# Editing a minibinder against a (2Fe-2S)-binding protein

A tryptophan on a loop, its broad ring surrounded by binder side chains, was the landmark of this site on a (2Fe-2S)-binding protein from Pseudomonadota.

Target sequence: MSYVTLCKAKNIMEGELAAFSIDGDDVMLVWPDGGEMKAFQGTCPHQKVPLWSTFNGRIITCQFHNWVFDGRTGKGLSPTGCELKEYPLRIEDGMVQVQLQP

Starting minibinder, 91 residues: SQREGIRKIRALVWQWSTMAPDGSLEKLIPKFDAIDDSPPEEQGRLMEEVADEIERIFDSLLREMPEHAAIIERVRAQHRELRAQFRAAAQ

Predicted starting complex, target first:
């Protein structure tokens, strides 16, 4: 139920990805072109390592496994057979906040 | 512009902040806000100080994680390109 603050909303731009580490949980904040800002898990779905990723405004590319995810949904694009967990996100008083725990 | 150069370097650092497991890249993010709040004539010097710190962090990452040298060097190259663009815009 608790939300945590990641950053000021004004500091991230459409087309960007920002990475955060919050108490051992990694989060990727992603703003796809023409879409909504989203928060995805920033840790590999199979191993506890960070997903060092690039983002071109549509596609998230993980640098370790060359896994490719849709920036709007976090779903893996063929042949990537996994998906990124999405966290609830809100903007309150100009701050981007995410819910890491149910 | 000088402001846009600072913004681009911040965006790069932010994108890769978890590459530094000790949080050293993440700790640089507030310094960019401080640069933005500084007089324009000071911003060049302040940005160069942060850029030098970024280089030291990448040197440390290469020593600590040689198995990831290829990606670390690619990001360092991107930083150096943005730094060159910043220097050109600051003239």
């Amino acid at each position: 139920m608790s939300y945590v603050t990641l950053c000021k909303a004004k500091n991230i731009m459409e087309g960007e990805l920002a990475a955060f580490s919050i108490d051992g949980d990694d989060v990727m904040l992603v703003w796809p072109d023409g879409g909504e800002m989203k928060a995805f898990q920033g840790t590999c779905p199979h191993q506890k390592v960070p997903l060092w990723s690039t983002f071109n405004g549509r596609i998230i590319t993980c640098q370790f496994h060359n896994w490719v995810f849709d920036g709007r949904t976090g779903k893996g694009l063929s042949p990537t057979g996994c998906e990124l967990k999405e966290y609830p996100l809100r903007i309150e008083d100009g701050m981007v906040q995410v819910q890491l725990q149910p | 512009s000088q402001r846009e150069g600072i913004r681009k370097i911040r965006a790069l650092v932010w994108q890769w902040s978890t590459m530094a497991p000790d949080g050293s890249l993440e700790k640089l993010i507030p310094k960019f806000d401080a640069i933005d709040d500084s007089p324009p004539e000071e911003q060049g010097r302040l940005m160069e100080e942060v850029a030098d710190e970024i280089e030291r962090i990448f040197d440390s990452l290469l020593r600590e994680m040689p198995e990831h040298a290829a990606i670390i060097e690619r990001v360092r190259a991107q930083h150096r390109e943005l730094r060159a663009q910043f220097r050109a815009a600051a003239q």

All structures here were computed, and each effect on binding came from a calculated interface score rather than an experiment.

That tryptophan, the target's W52, met binder residues W16, T18 and M19 in helix 1, M65 and H68 in a loop, and I71 in helix 4. Helix 1 also ran along the target strand bearing A18, A19 and F20. Each step edited the reference, meaning the best binder design up to that point.

## 1. Positions 18 and 19

Changing T to M at position 18 and M to L at position 19 put the variant far behind the start in the prediction. In helix 1, T18 had rested on the target's A19 and made a backbone hydrogen bond with W52, while M19 lay against that tryptophan. The variant could not be placed reliably on the target, so its contacts offered no explanation.

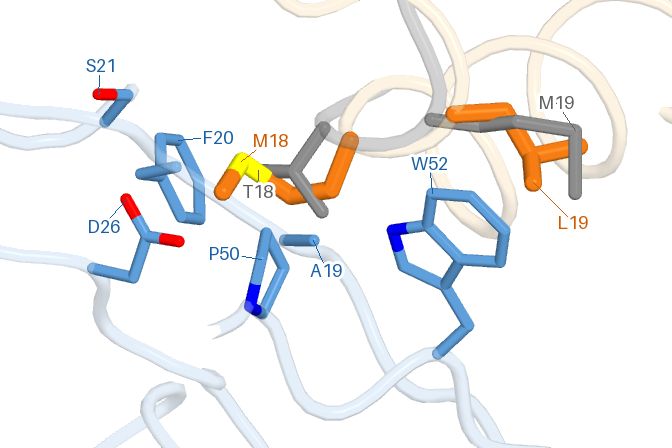
T to M at position 18 and M to L at position 19, overlaid on the earlier pose, with old side chains gray, new ones orange and target residues, including A19 and W52, blue. These views use one predicted model apiece and draw its polar contacts as dashes; a bond that most other predictions lack is treated as absent in the text.

## 2. Positions 17 and 68

With S to I at position 17 and H to M at position 68, the design was far inferior by the score. Isoleucine touched the target's A19 but lacked the hydroxyl that had bonded to its backbone, and the binder's T18 lost contact with A19 too. M68 still met the target's W52 and F64. This suggested trouble at position 17, although neither edit was tested alone.

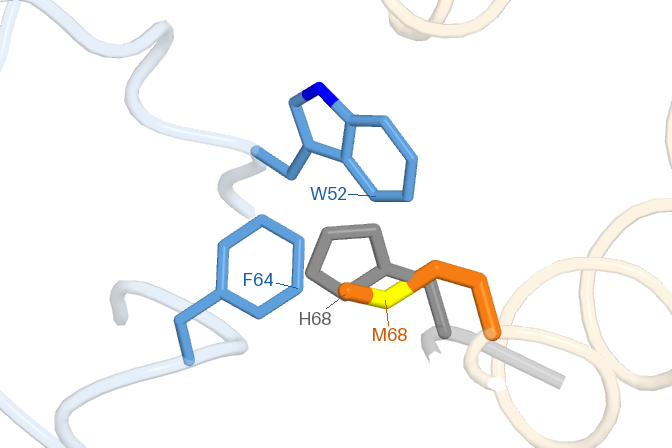
H to M at position 68, beside the target's W52 and F64.

## 3. Positions 26 and 33

In helix 2, E to Q at position 26 and D to S at position 33 came out ahead in the prediction, and both entered the reference. E26 had only grazed the target's S21, whereas Q26 hydrogen-bonded to its backbone. Position 33 stayed marginal near the target's N11. An amide can donate a hydrogen bond where a carboxylate cannot, which may have helped, as may shedding negative charge at either position.

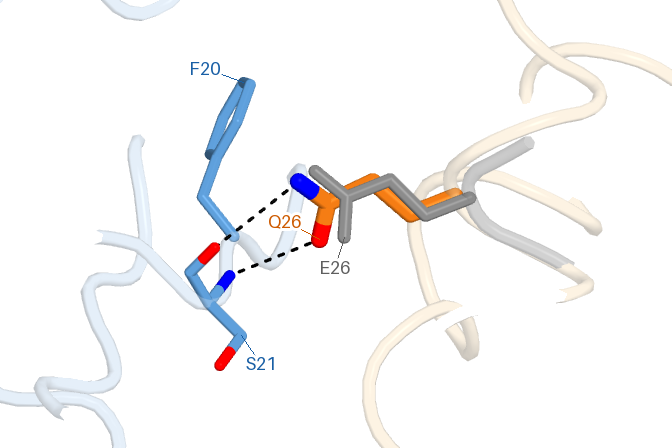
E to Q at position 26, with the target's F20 and S21.

## 4. Positions 17 and 74

Pairing S to W at position 17 with R to Q at position 74 was expected to reduce affinity sharply. Tryptophan lay against the target's A19 and F20 in place of serine's hydrogen bond, and the binder's Q26 lost its bond to the target's S21. Position 74, in helix 4, only brushed the target's Q63 before and after, making the bulky ring the likelier cause.

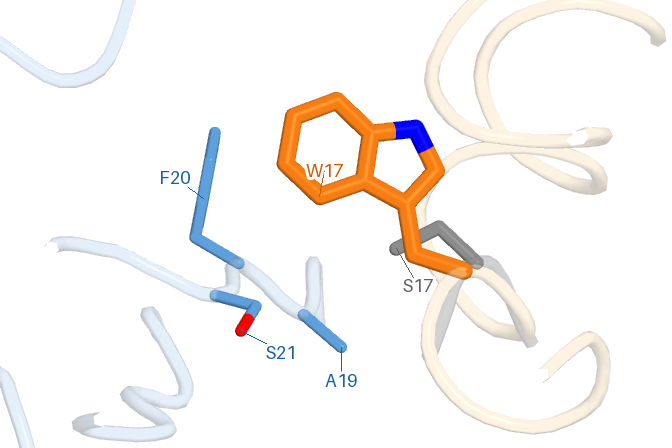
S to W at position 17, near the target's A19, F20 and S21.

## 5. Position 7

Editing R to K at position 7, in helix 1, left the score about level and the reference unchanged. Arginine had leaned on the target's M13 and formed a salt bridge with E16, while lysine held no lasting contact. Those interactions apparently mattered less than the structure suggested.

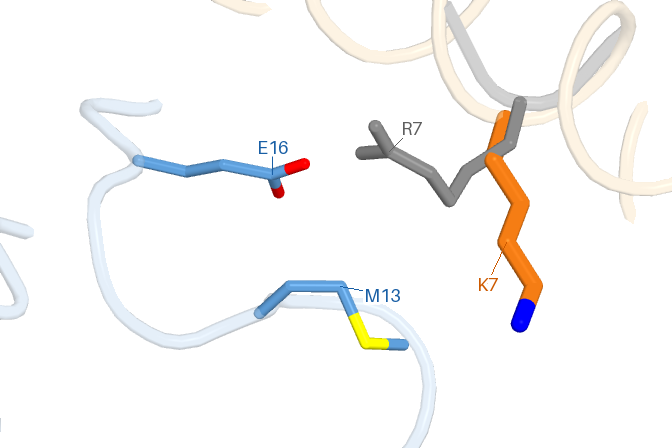
R to K at position 7, with the target's M13 and E16.

## 6. Positions 15 and 68

The combination of Q to M at position 15 and H to G at position 68 fell behind in the prediction. Q15, in helix 1, had only skimmed the target around S53 in this reference, and methionine settled on the target's T54. The binder's T18 also gained contact with the target's S21. Glycine, however, gave up histidine's packing against the target's W52 and F64. Either edit could have carried the cost.

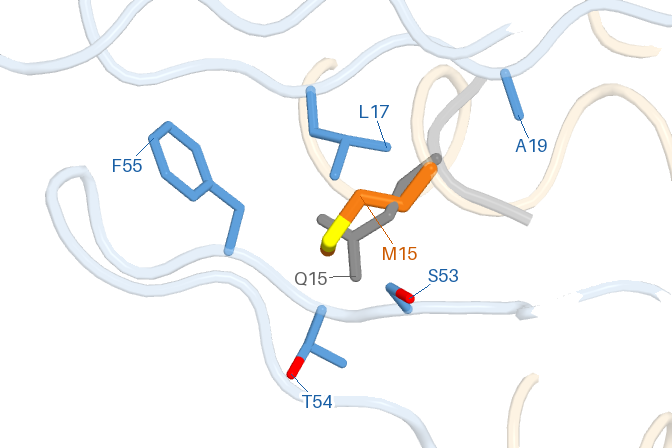
Q to M at position 15, among the target's L17, S53 and T54.

## 7. Position 14

On its own, W to R at position 14 proved inferior by the score. This helix 1 residue kept its main-chain hydrogen bond with the target's A19 and its contacts with A18 and F20, but no longer reached C7 and N11. A charged group probably suited this largely nonpolar patch poorly.

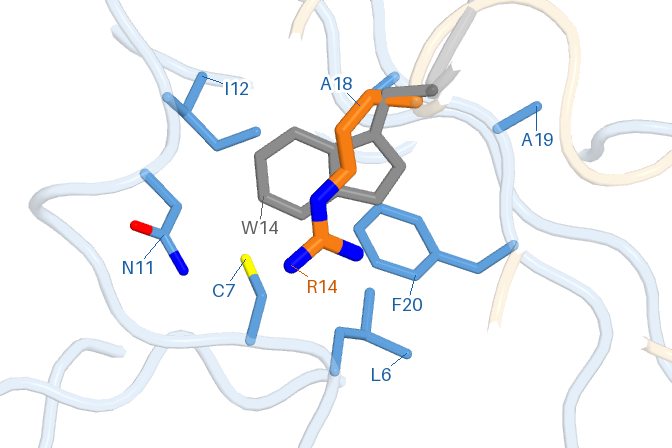
W to R at position 14, facing the target's C7, N11, A18 and F20.

## 8. Position 7

Reversing the charge, R to E at position 7, was expected to reduce affinity. The salt bridge to the target's E16 vanished, and contact with M13 became faint. Since lysine had lost those contacts without penalty, repulsion between the two glutamates was the more plausible explanation.

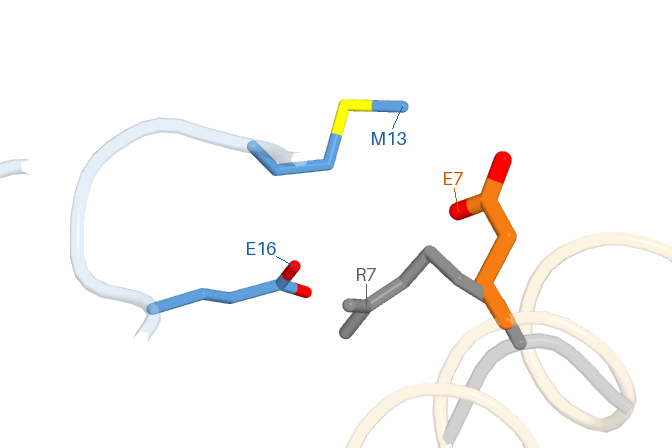
R to E at position 7, near the target's M13 and E16.

## 9. Position 18

The single edit T to Q at position 18 came out behind in the prediction. Threonine had nestled against the target's A19, F20 and P50. Glutamine left F20, reached D26 and hydrogen-bonded to the backbone of G42, all on the target. The new bond did not translate into a gain, perhaps because a long, flexible polar chain costs more to hold in place and strip of water.

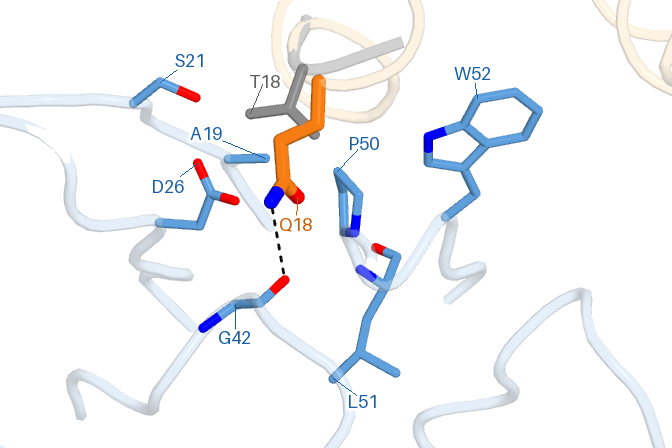
T to Q at position 18, with the target's A19, D26, G42 and P50.

## 10. Positions 10 and 15

A variant carrying R to N at position 10 and Q to M at position 15 was inferior by the score. The shorter asparagine lost arginine's contact with the target's N11, although the binder's R7 picked up a bond to that residue's backbone. M15 again lay on the target's T54. Its presence in two losing pairs cast suspicion on it without isolating its effect.

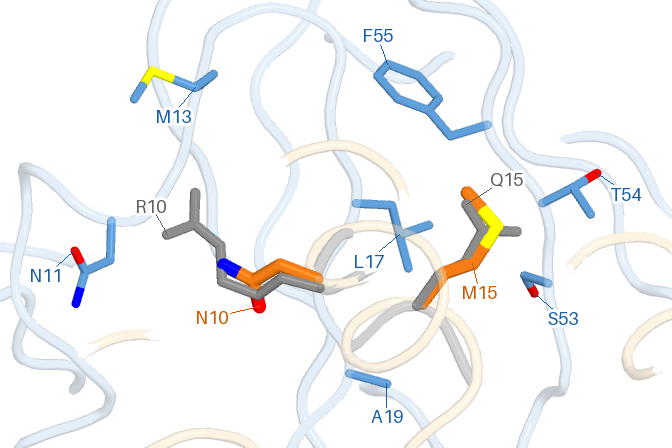
R to N at position 10 and Q to M at position 15, with the target's N11, S53 and T54.

## 11. Position 14

Changing W to M at position 14 was expected to enhance affinity, and this variant became the reference. Methionine preserved the contacts with the target's C7, N11, A18 and F20, along with the main-chain bond to A19. Nearby, the binder's W16 gained contact with the target's S53. A slimmer, flexible hydrophobic chain may have covered the same patch while letting the helix seat more closely.

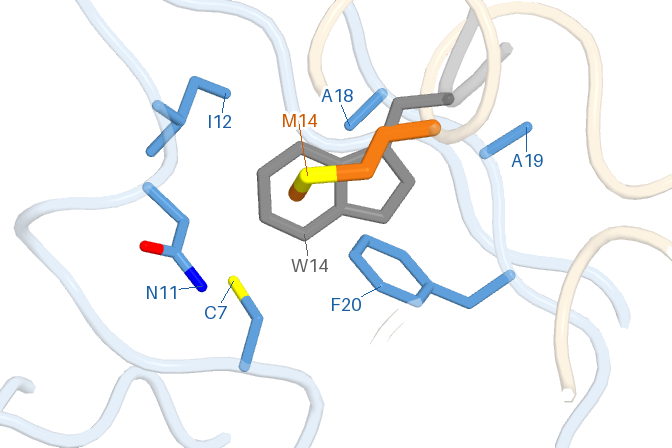
W to M at position 14, against the target's C7, N11, A18 and F20.

## 12. Position 29

Trimming I to V at position 29, in helix 2, made no appreciable difference to the prediction and was not kept. A glancing contact with the target's F20 gave way to an equally faint one with N11, consistent with a position on the rim of the interface.

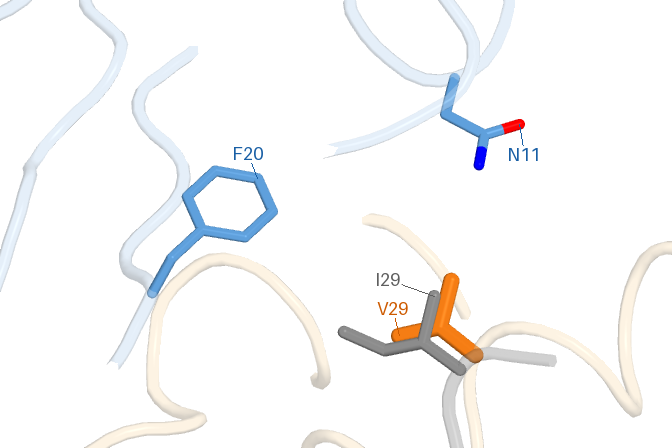
I to V at position 29, near the target's N11 and F20.

## 13. Positions 17 and 18

Together, S to N at position 17 and T to Q at position 18 finished far behind in the prediction. Asparagine retained the bond to the target's A19 backbone. Glutamine bonded to the target's S21 and D26, and the binder's R10 to the target's N11. As in step 9, position 18 lost the target's F20. The contacts did not fully explain so large a drop, though two longer neighbours may have crowded the strand.

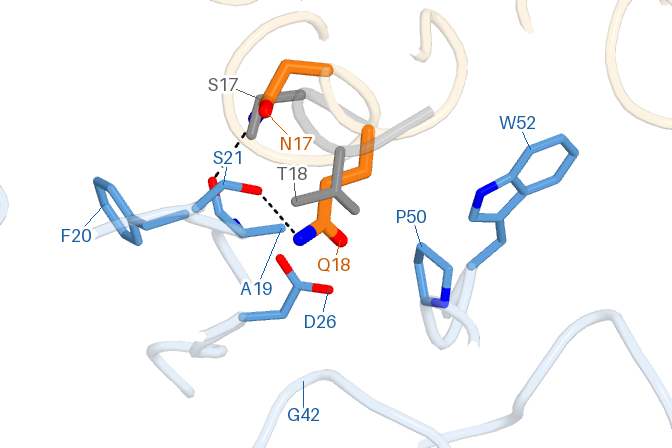
S to N at position 17 and T to Q at position 18, with the target's A19, F20, S21 and D26.

## 14. Position 16

By the score, W to R at position 16 was inferior. Tryptophan had spanned the target's W52, S53, T54 and Q63, whereas arginine touched Q63 and bonded to the W52 backbone. The binder's M14 also lost the target's F20, and its Q15 lost a hydrogen bond to the target's S53 backbone. The broad ring seemed to help position its neighbours.

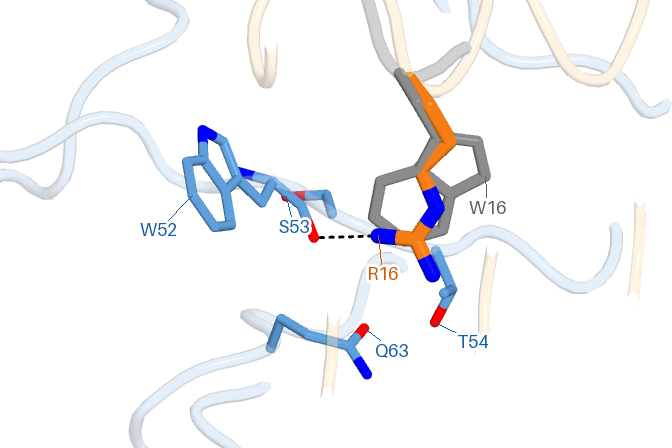
W to R at position 16, beside the target's W52, S53, T54 and Q63.

## 15. Position 15

The edit Q to F at position 15 was expected to reduce affinity greatly. Phenylalanine's side chain could not replace glutamine's bond to the target's S53 backbone, and its ring may have been too bulky. No dependable bound arrangement emerged, so this reading remained tentative.

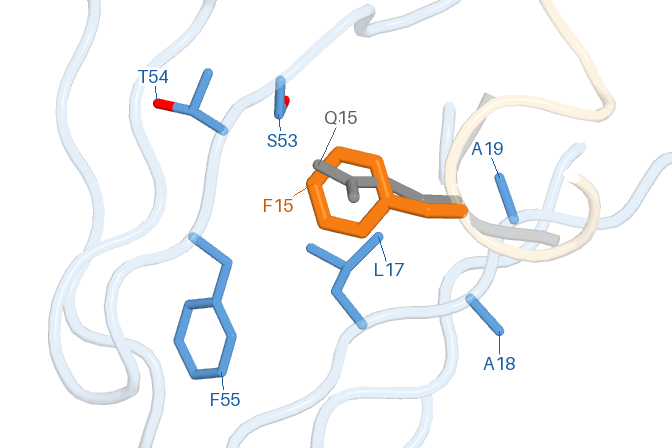
Q to F at position 15, with the target's L17, S53, T54 and F55.

## 16. Positions 7 and 16

Combining R to Y at position 7 with W to N at position 16 gave a design far inferior by the score. Tyrosine stayed on the target's M13, while the salt bridge to E16 passed to the binder's R10. Asparagine replaced tryptophan's broad packing with a hydrogen bond to the target's Q63, and the binder's M14 slipped off the target's C7 and N11. Steps 5 and 14 pointed to the missing tryptophan as the likelier cause.

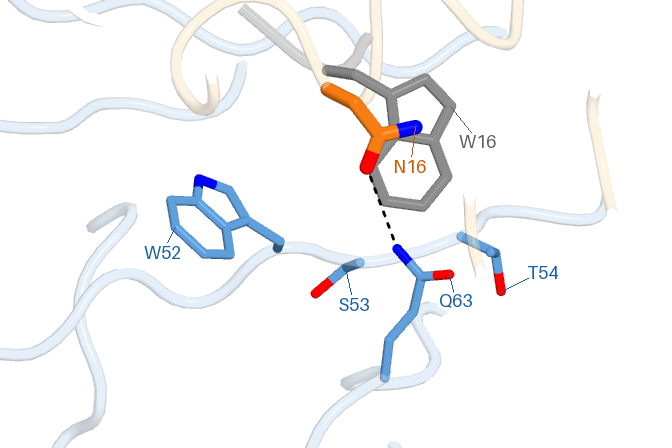
W to N at position 16, near the target's W52, S53, T54 and Q63.

## 17. Positions 10 and 14

With R to V at position 10 and M to L at position 14, the prediction came out about even, and the reference stood. Valine scarcely reached the target's N11, and leucine kept only the target's A18 and the main-chain bond to A19. Binder contacts with the target's S53 and W52 also thinned. New ones may have compensated, as the binder's R7, I29 and S33 reached the target's N11, F20 and K8, respectively.

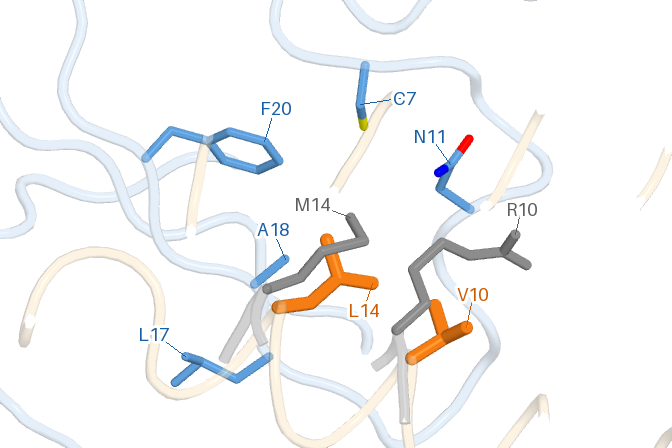
R to V at position 10 and M to L at position 14, with the target's C7, N11, A18 and F20.

## What the predictions favored

The best design came from step 11 and was far ahead of the start in the prediction. It carried W to M at position 14, E to Q at position 26 and D to S at position 33.

Final sequence: SQREGIRKIRALVMQWSTMAPDGSLQKLIPKFSAIDDSPPEEQGRLMEEVADEIERIFDSLLREMPEHAAIIERVRAQHRELRAQFRAAAQ

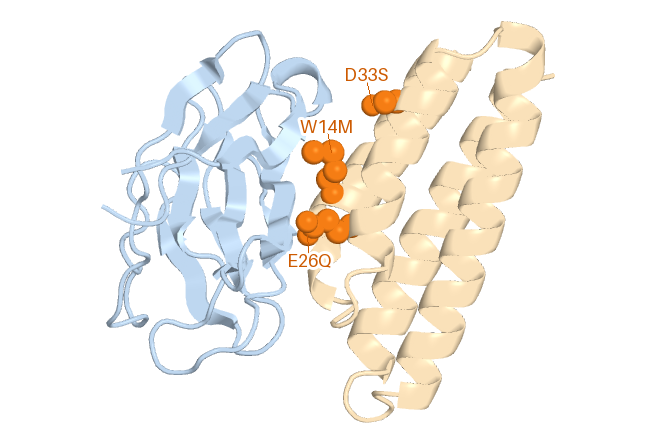
The final complex, with the target pale blue, the binder pale orange and side chains that differ from the start as orange spheres.

Helix 1 carried much of this confidently modelled interface. The predictions favored a nonpolar residue at position 14, with methionine ahead of tryptophan, and a broad aromatic ring at 16. They favored glutamine at 15 and serine at 17, both bonding to the target's backbone, and compact threonine at 18. In helix 2, Q26 and S33 were preferred as a pair to the acidic originals. The binder's M19, M65, H68 and I71 surrounded the target's W52, although none was tested alone.

Positions 7 and 29 tolerated conservative edits. The predictions argued against negative charge at 7, arginine at 14 or 16, phenylalanine at 15 and longer side chains at 18, even when these added hydrogen bonds. Enlarging position 17 also looked unfavorable, though it was only tried alongside other edits.